Researcher: What surface of the target, glycerophosphoryl diester phosphodiesterase, does this 68-residue minibinder cover?

The target sequence is MTRIVSHRGANTFAPENTFAAADIALGQGADYIELDVRESADGVLYVIHDETLDRTTNGTGPIGHMLSSEVDALDAGSWFGEAFTGAVVPRLDTYLEHLRGRAGVYLELKYCDPAKVVALVRDLGMVRDTFYFSFSEDMRRDLQVIAPEFRKMITLDIAKSPSLVGAVHHASIIEITVEQMRRPGIVAASRKAGLEIMVYYGGSDIDIHREIAAAGVDYINLDRPDLFDAARRDPDGAAA

The starting binder is DPVRALLRAFAGNGLNDAAQADLSRQFRRMPHADQRQILAELRRQYDAGELSEAQKEAFEILEFEHFH

Co-folded model of the target and the binder:
């Protein structure tokens, strides 16, 4: 059964990377919430995608230059809609506590001290409920040194081959695009390497959601939990 | 101008894995608005048939990183 990973929560129904987005995603059948981790100037971990505050908050400039007292005062919801005014930029600790016992978590480390993330996840007893990725090679290396037992993901584009995912990158999950899923041999090679397969698809084409469901991959990383849930309930499109 | 610098590096010959990793690192450090500006120009070049196969792959990687 393909597990649903909700990219920044249900980001088409609520502001991304907020408590509301997570709660809606869980109601839509999400098994995992994906989130992005960044760190404030005074070392507090936050859930936010962009390096700067401008797109998803009423703040301006790099979050890495802001004190946590300043970040905590921001509105992270009104940019999306009036109903979400007053949504906070979540602190990672309260966001993980909110999800604990309710969902798995895919943590993407954008810019932060990996040791702080590892300590928090261990303290919350969430090691088995989480997996990790970073585009930063340094951050992936540091995480592997600190927490070799944590489950890691890597993209096919970075690994270059399914055979290198475990051996070179110490990951057990490979992420591929829909186009890569369609390439002859990619899915088979990934399974031969003993990997779990995650397909990334942020689109709304129900037939593509059905194609991913029919492929029987381990995870789908998506923006529309509702559409994937609908797609697997009606695999032939007969209920249209 | 970091947008122009990245576009010049992208246009350069010899997009090997090290050059792609350097582009990705530069791109990820940029504000989201600058990333959008780069992707818009690269999309134009892609649609105009101006990109080599290596450049198409590089563009797809940057686009993926932006949205991912």
């Amino acid at each position: 059964m393909t597990r649903i990973v909700s990219h920044r929560g249900a980001n088409t129904f609520a502001p991304e990377n907020t408590f509301a987005a997570a709660d809606i995603a869980l109601g839509q059948g999400a098994d995992y919430i994906e989130l992005d981790v960044r760190e404030s100037a005074d070392g507090v971990l936050y859930v936010i995608h962009d390096e700067t505050l401008d797109r998803t908050t009423n703040g301006t400039g790099p979050i890495g230059h802001m004190l946590s007292s300043e970040v905590d005062a921001l509105d992270a919801g009104s940019w999306f809609g009036e109903a979400f005014t007053g949504a906070v930029v979540p602190r990672l600790d309260t966001y993980l506590e909110h999800l604990r016992g309710r969902a798995g978590v895919y943590l993407e480390l954008k810019y932060c001290d990996p040791a702080k993330v590892v300590a928090l996840v261990r303290d919350l007893g969430m090691v088995r409920d989480t997996f990790y990725f970073s585009f930063s090679e340094d951050m992936r290396r540091d995480l592997q040194v600190i927490a070799p037992e944590f489950r890691k993901m890597i993209t096919l584009d970075i690994a270059k081959s399914p055979s290198l995912v475990g051996a070179v990158h110490h990951a057990s999950i490979i992420e591929i695009t829909v186009e890569q899923m369609r390439r002859p041999g990619i899915v088979a090679a990934s399974r031969k390497a003993g990997l779990e397969i995650m397909v990334y698809y942020g689109g709304s084409d129900i037939d593509i959601h059905r194609e991913i469901a029919a492929a029987g991959v381990d995870y789908i990383n998506l923006d529309r939990p509702d559409l994937f849930d609908a797609a697997r309930r009606d695999p032939d499109g007969a209920a249209a | 101008d970091p947008v122009r610098a990245l576009l010049r590096a992208f246009a350069g010959n010899g997009l090997n894995d090290a050059a792609q990793a350097d582009l990705s690192r530069q791109f990820r450090r940029m504000p989201h608005a600058d990333q959008r500006q780069i992707l818009a120009e690269l999309r134009r070049q892609y649609d105009a048939g101006e990109l080599s196969e290596a450049q198409k792959e590089a563009f797809e990687i940057l686009e993926f990183e932006h949205f991912h």

Modeller: It covers a patch of strands and loops that mixes aromatic residues, such as the target's F135 and Y200, with charged ones, such as R8, E108 and E175. The binder meets it mainly with its fourth helix and terminal H68, along with R28 and H32. Every structure and binding effect here is computed rather than measured.

Researcher: The first step is F67->E, in the binder's fourth helix, where the phenylalanine's backbone hydrogen-bonds to the target's R8. Is it an upgrade?

Modeller: No, more of a predicted sidegrade, so it is not kept. E67 makes backbone hydrogen bonds to the target's H7 and R8, and the binder's F64 gains contact with E175. Bonding through the backbone probably explains why such different side chains both serve.

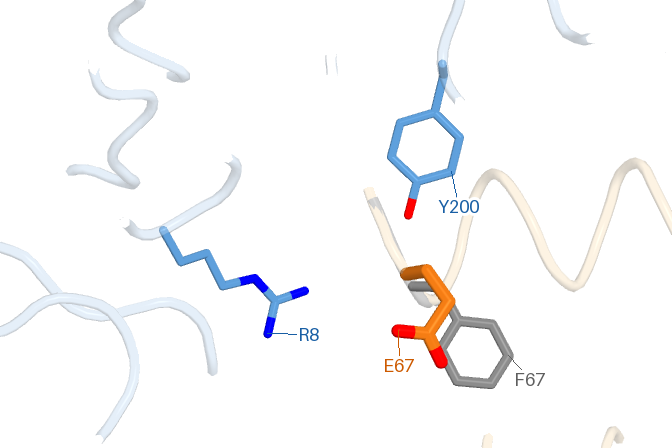
F67->E near the target's R8 and Y200, with the old side chain gray, the new one orange and target residues blue. Dashes in these pictures mark polar contacts in a single prediction; the text follows the consensus of the predictions, so the two can differ.

Researcher: In the binder's second helix, R28 lies against the target's F135. Will the target be bound less tightly after R28->Y?

Modeller: Yes, less tightly by prediction, and no reliable pose emerges. Arginine offers a long, flexible chain and a positive tip, which a rigid, neutral ring may be unable to imitate.

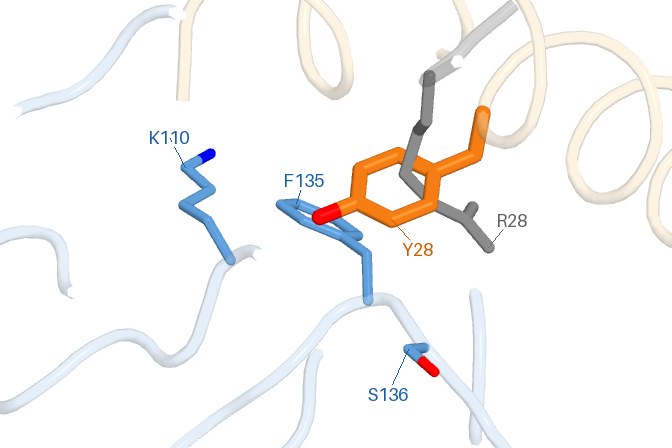
R28->Y with the target's K110, F135 and S136.

Researcher: F64, in the binder's fourth helix, rests against the target's F135, T155, T177 and Y200. Does F64->M weaken binding?

Modeller: No, predicted binding looks unaffected, and the starting design stays. M64 keeps F135, T155 and Y200, adding a backbone hydrogen bond to Y200. The binder's F67 gains contacts while H32 and H68 lose some. A flexible, nonpolar side chain seems an adequate substitute for the ring.

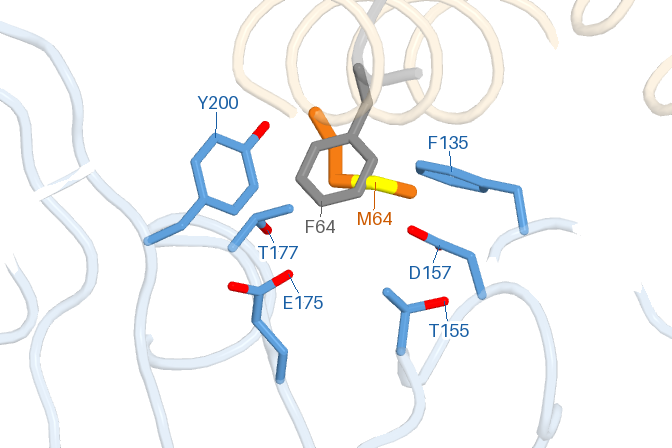
F64->M among the target's F135, T155, D157, E175, T177 and Y200.

Researcher: Next come R28->Y, F64->Y and E65->R together, all at binder positions that touch the target's F135. Does this variant gain or lose affinity against the best design so far?

Modeller: It is predicted to lose affinity, and its placement is uncertain. R28->Y is already unfavorable alone, so I cannot tell what the other replacements contribute.

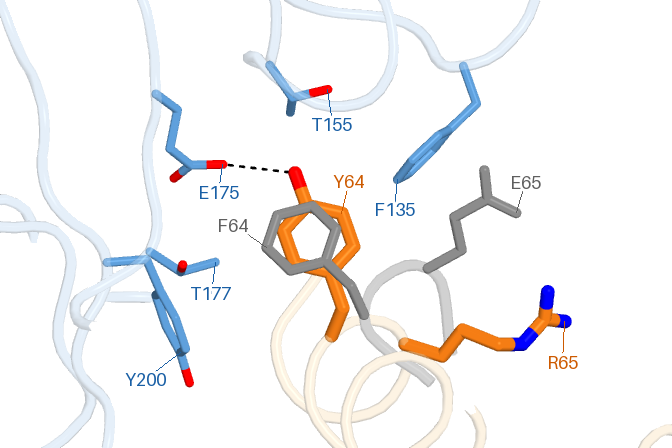
F64->Y and E65->R with the target's F135, T155, E175, T177 and Y200.

Researcher: Now take D17->Y, E65->Y and H66->V. The binder's D17, in the second helix, has no lasting target contact, while E65 touches F135 and H66 grazes H49. Would you estimate that this improves, impairs or maintains binding?

Modeller: It likely impairs binding severely, with no dependable modelled pose. Two acidic side chains go, and valine is a poor helix former. Either could matter, but the replacements cannot be separated.

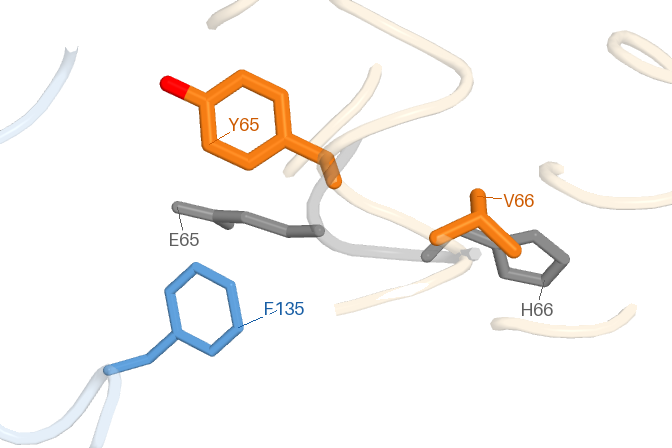
E65->Y and H66->V with the target's F135.

Researcher: Is F64->Y alone an upgrade over the best design so far? The phenylalanine sits among the target's F135, T155, T177 and Y200.

Modeller: No, it's a predicted downgrade, without a trustworthy pose. Tyrosine adds only a hydroxyl, so I infer that this spot lacks either the room or a partner for that polar tip.

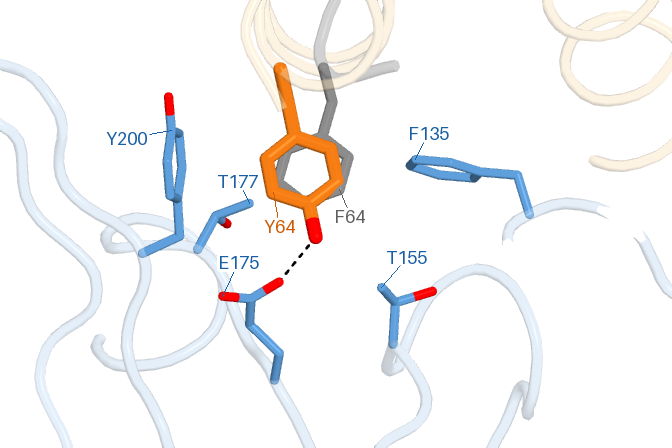
F64->Y with the target's F135, T155, E175, T177 and Y200.

Researcher: Is F64->E an upgrade, replacing that same ring between the target's aromatics and threonines?

Modeller: No, the prediction is a large downgrade, and the binder finds no convincing position. Burying a carboxylate near the target's acidic E175 is probably costly. Phenylalanine and methionine are both nonpolar, which appears to be what this spot needs.

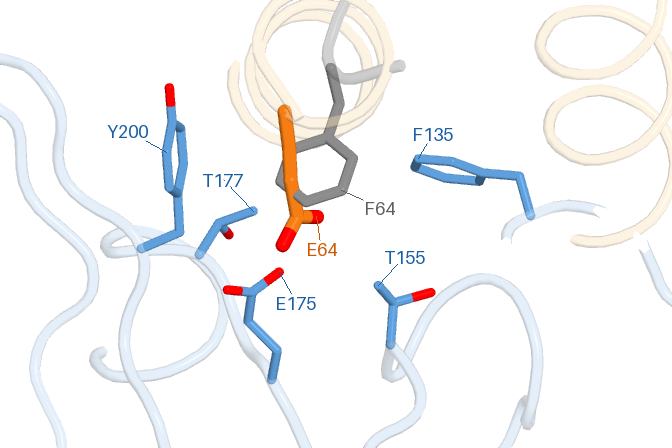
F64->E with the target's F135, T155, E175, T177 and Y200.

Researcher: The next step combines R28->I, I61->L and F67->V. On the target, R28 touches F135, the fourth helix's I61 brushes D157, and F67's backbone bonds to R8. Will the target be bound less tightly?

Modeller: Yes, far less tightly by prediction, with the pose unresolved. Losing R28 is a plausible cause, as is valine in a helix, but no single replacement can be blamed.

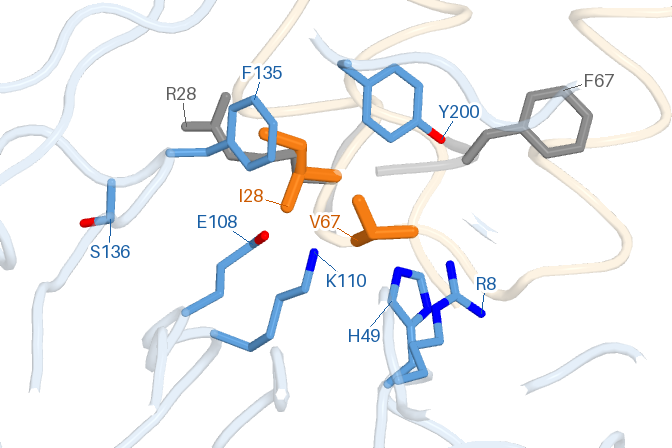
F67->V and R28->I, laid onto the earlier design's pose, with the target's R8, H49, E108, K110, F135, S136 and Y200.

Researcher: Does R28->F weaken binding? It swaps the arginine lying against the target's F135 for a plain aromatic ring.

Modeller: Yes, it is predicted to, and again no pose is credible. With phenylalanine and tyrosine both unfavorable, the hydroxyl is unlikely to be the issue. The position seems to need arginine's reach, charge or hydrogen bonding.

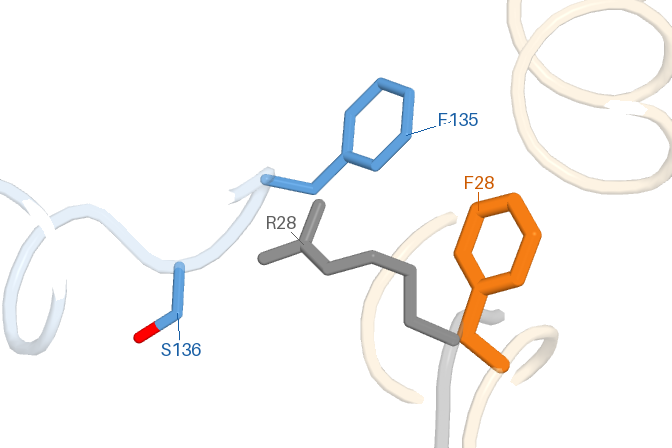
R28->F with the target's F135 and S136.

Researcher: The binder's A21, in the second helix, makes no consistent target contact. Does the A21->E variant gain or lose affinity?

Modeller: It gains predicted affinity and becomes the best design so far. E21 sits near the target's E137, where like charges should repel, so that contact does not explain the gain.

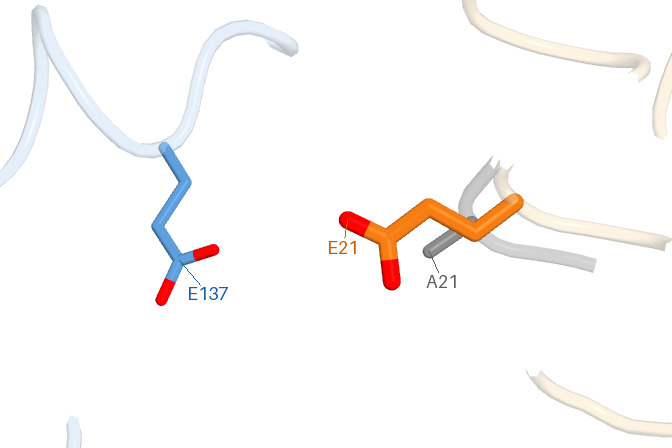
A21->E with the target's E137.

Researcher: On that design, consider E60->K, F64->M and F67->E in the fourth helix. E60 has no regular target partner, F64 touches F135, T155 and Y200, and F67's backbone bonds to R8. Does this improve, impair or maintain binding?

Modeller: It likely improves binding, and all three replacements are carried forward. K60 has no regular partner either, M64 lies against F135 and Y200, and E67's backbone bonds to H7 and R8. The binder's H68 also gains contact with Y106. F64->M and F67->E were each neutral in the starting design, so the gain could come from K60, the combination or the new background.

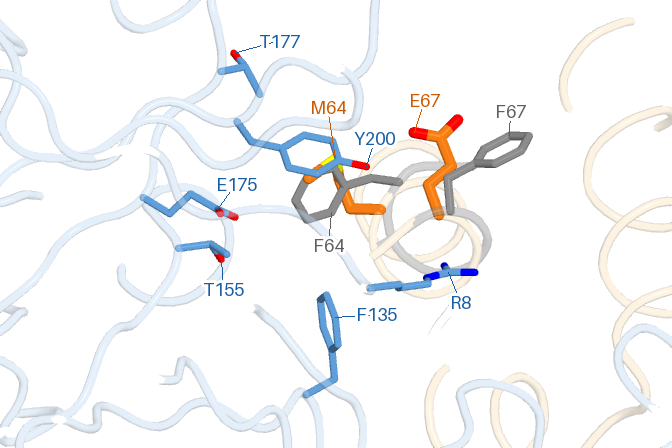
F64->M and F67->E with the target's R8, F135, T155, E175, T177 and Y200.

Researcher: The binder's E65 leans on the target's F135. Is E65->A an upgrade over the best design so far?

Modeller: No, it's a steep predicted downgrade, leaving no reliable pose. In this design, the glutamate may matter for its contact with the ring or for the binder's own charge balance.

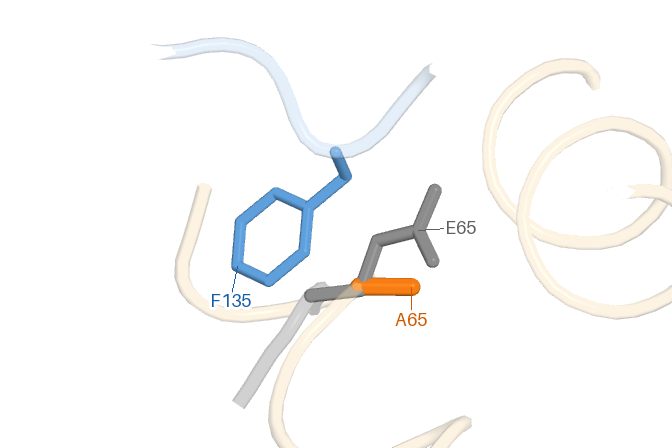
E65->A, laid onto the earlier design's pose, with the target's F135.

Researcher: Is E65->D an upgrade? It shortens the side chain touching the target's F135 but keeps its charge.

Modeller: No, another large predicted downgrade. D65 only skims F135, the binder's R28 loses a hydrogen bond to the F135 backbone, and P31 leaves the target's T52. New contacts, including a hydrogen bond from the binder's H32 to D50 and a salt bridge from its E57 to R183, do not compensate. Charge alone seems insufficient, and aspartate's weak helix preference may contribute.

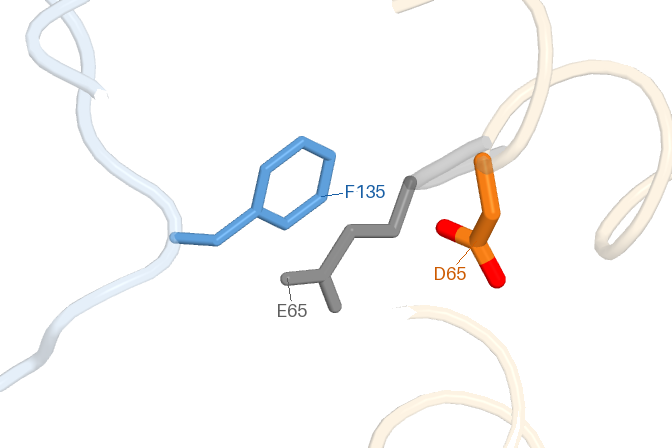
E65->D with the target's F135.

Researcher: Next are D22->R, R25->E and E65->A together. The binder's D22 and R25, in the second helix, have no stable target contacts, while E65 touches F135. Will the target be bound less tightly?

Modeller: No, more tightly according to the prediction, making this the best design so far. R22 has no steady partner, E25 grazes the target's S136, A65 sits against F135, and the binder's E21 now rests on E137. Since E65->A alone was so damaging, one or both of the other replacements must change its context. Rearranged charges may let the helices settle with alanine against the ring, though that is an inference.

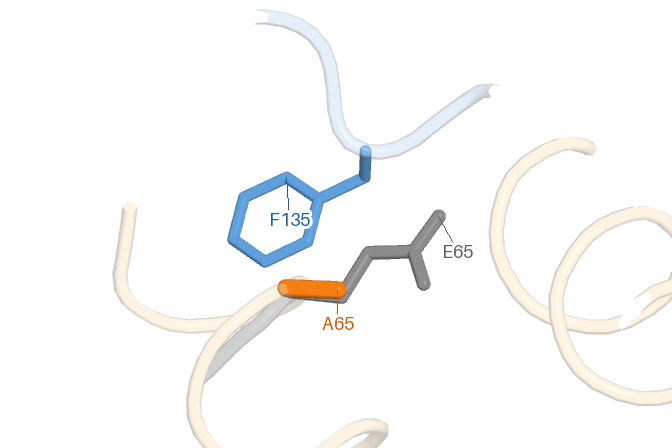
E65->A with the target's F135.

Researcher: G14 lies in a binder loop without persistent target contact. Does G14->D weaken binding?

Modeller: No, it strengthens predicted binding and is kept. D14 also stays clear of the target. Elsewhere, the binder's R28 gains contact with S136, and its E57 trades an unfavorable approach to the target's D157 for a salt bridge with K160. The effect looks indirect, perhaps through a less flexible loop.

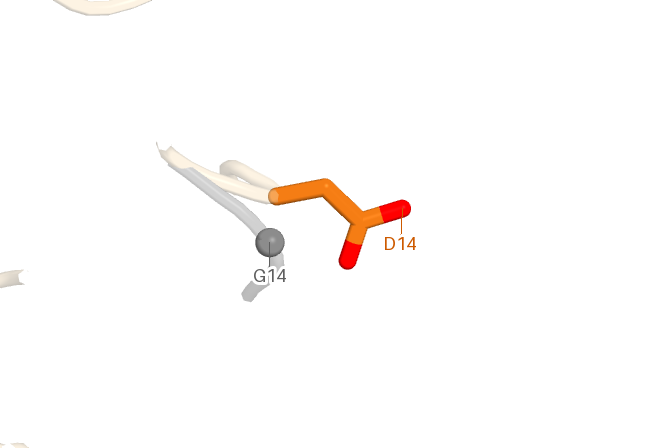
G14->D, with no target residue close enough to be drawn.

Researcher: The binder's E25 just brushes the target's S136. Does the E25->L variant gain or lose affinity against the best design so far?

Modeller: It loses a great deal of predicted affinity. The binder takes a different pose, with L25 against the target's E179. Both arginine and glutamate here are compatible with the earlier pose, so a nonpolar side chain at this edge may encourage another arrangement.

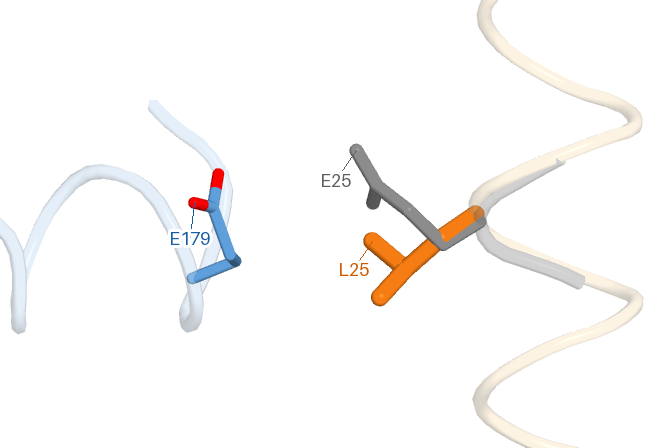
E25->L with the target's E179, the old binder laid onto the new pose.

Researcher: Which design is best overall?

Modeller: The one from the G14->D step, which also carries A21->E, D22->R, R25->E, E60->K, F64->M, E65->A and F67->E. It is predicted to bind far better than the start, with a confidently modelled interface.

Its sequence is DPVRALLRAFAGNDLNDAAQERLSEQFRRMPHADQRQILAELRRQYDAGELSEAQKEAFKILEMAHEH

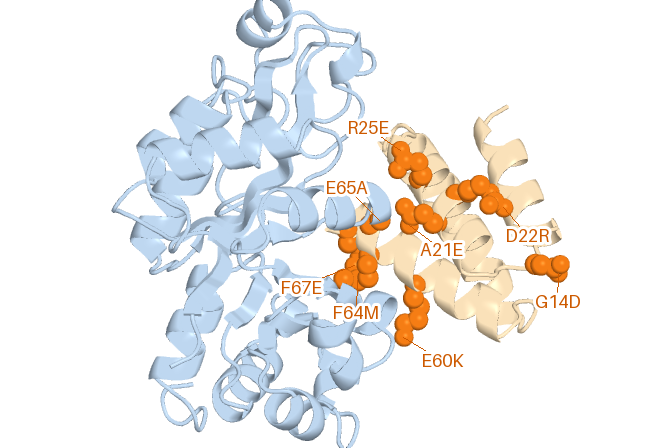
The whole final complex, with the target pale blue, the binder pale orange and side chains that differ from the start as orange spheres.

Researcher: What does this target want from a binder?

Modeller: The predictions favor surrounding the target's F135 with arginine at binder position 28, which also bonds to its backbone, and methionine or phenylalanine at 64, which also meets Y200. Position 65 completes that group, with glutamate in the earlier designs and alanine only alongside R22 and E25. Position 67 bonds through its backbone and accepts glutamate or phenylalanine.

The binder's H68, never varied, hydrogen-bonds to the target's H7, Y106, E108 and E175. Around the edges, the binder's E21 bonds to the E137 backbone, E57 pairs with K160, I61 meets I158, P31 meets T52, and H32 lies against D50 and R55. Aspartate is favored at 14, away from the interface.

The predictions argue against aromatic rings at 28, tyrosine or glutamate at 64, aspartate or an unaccompanied alanine at 65, and leucine at 25.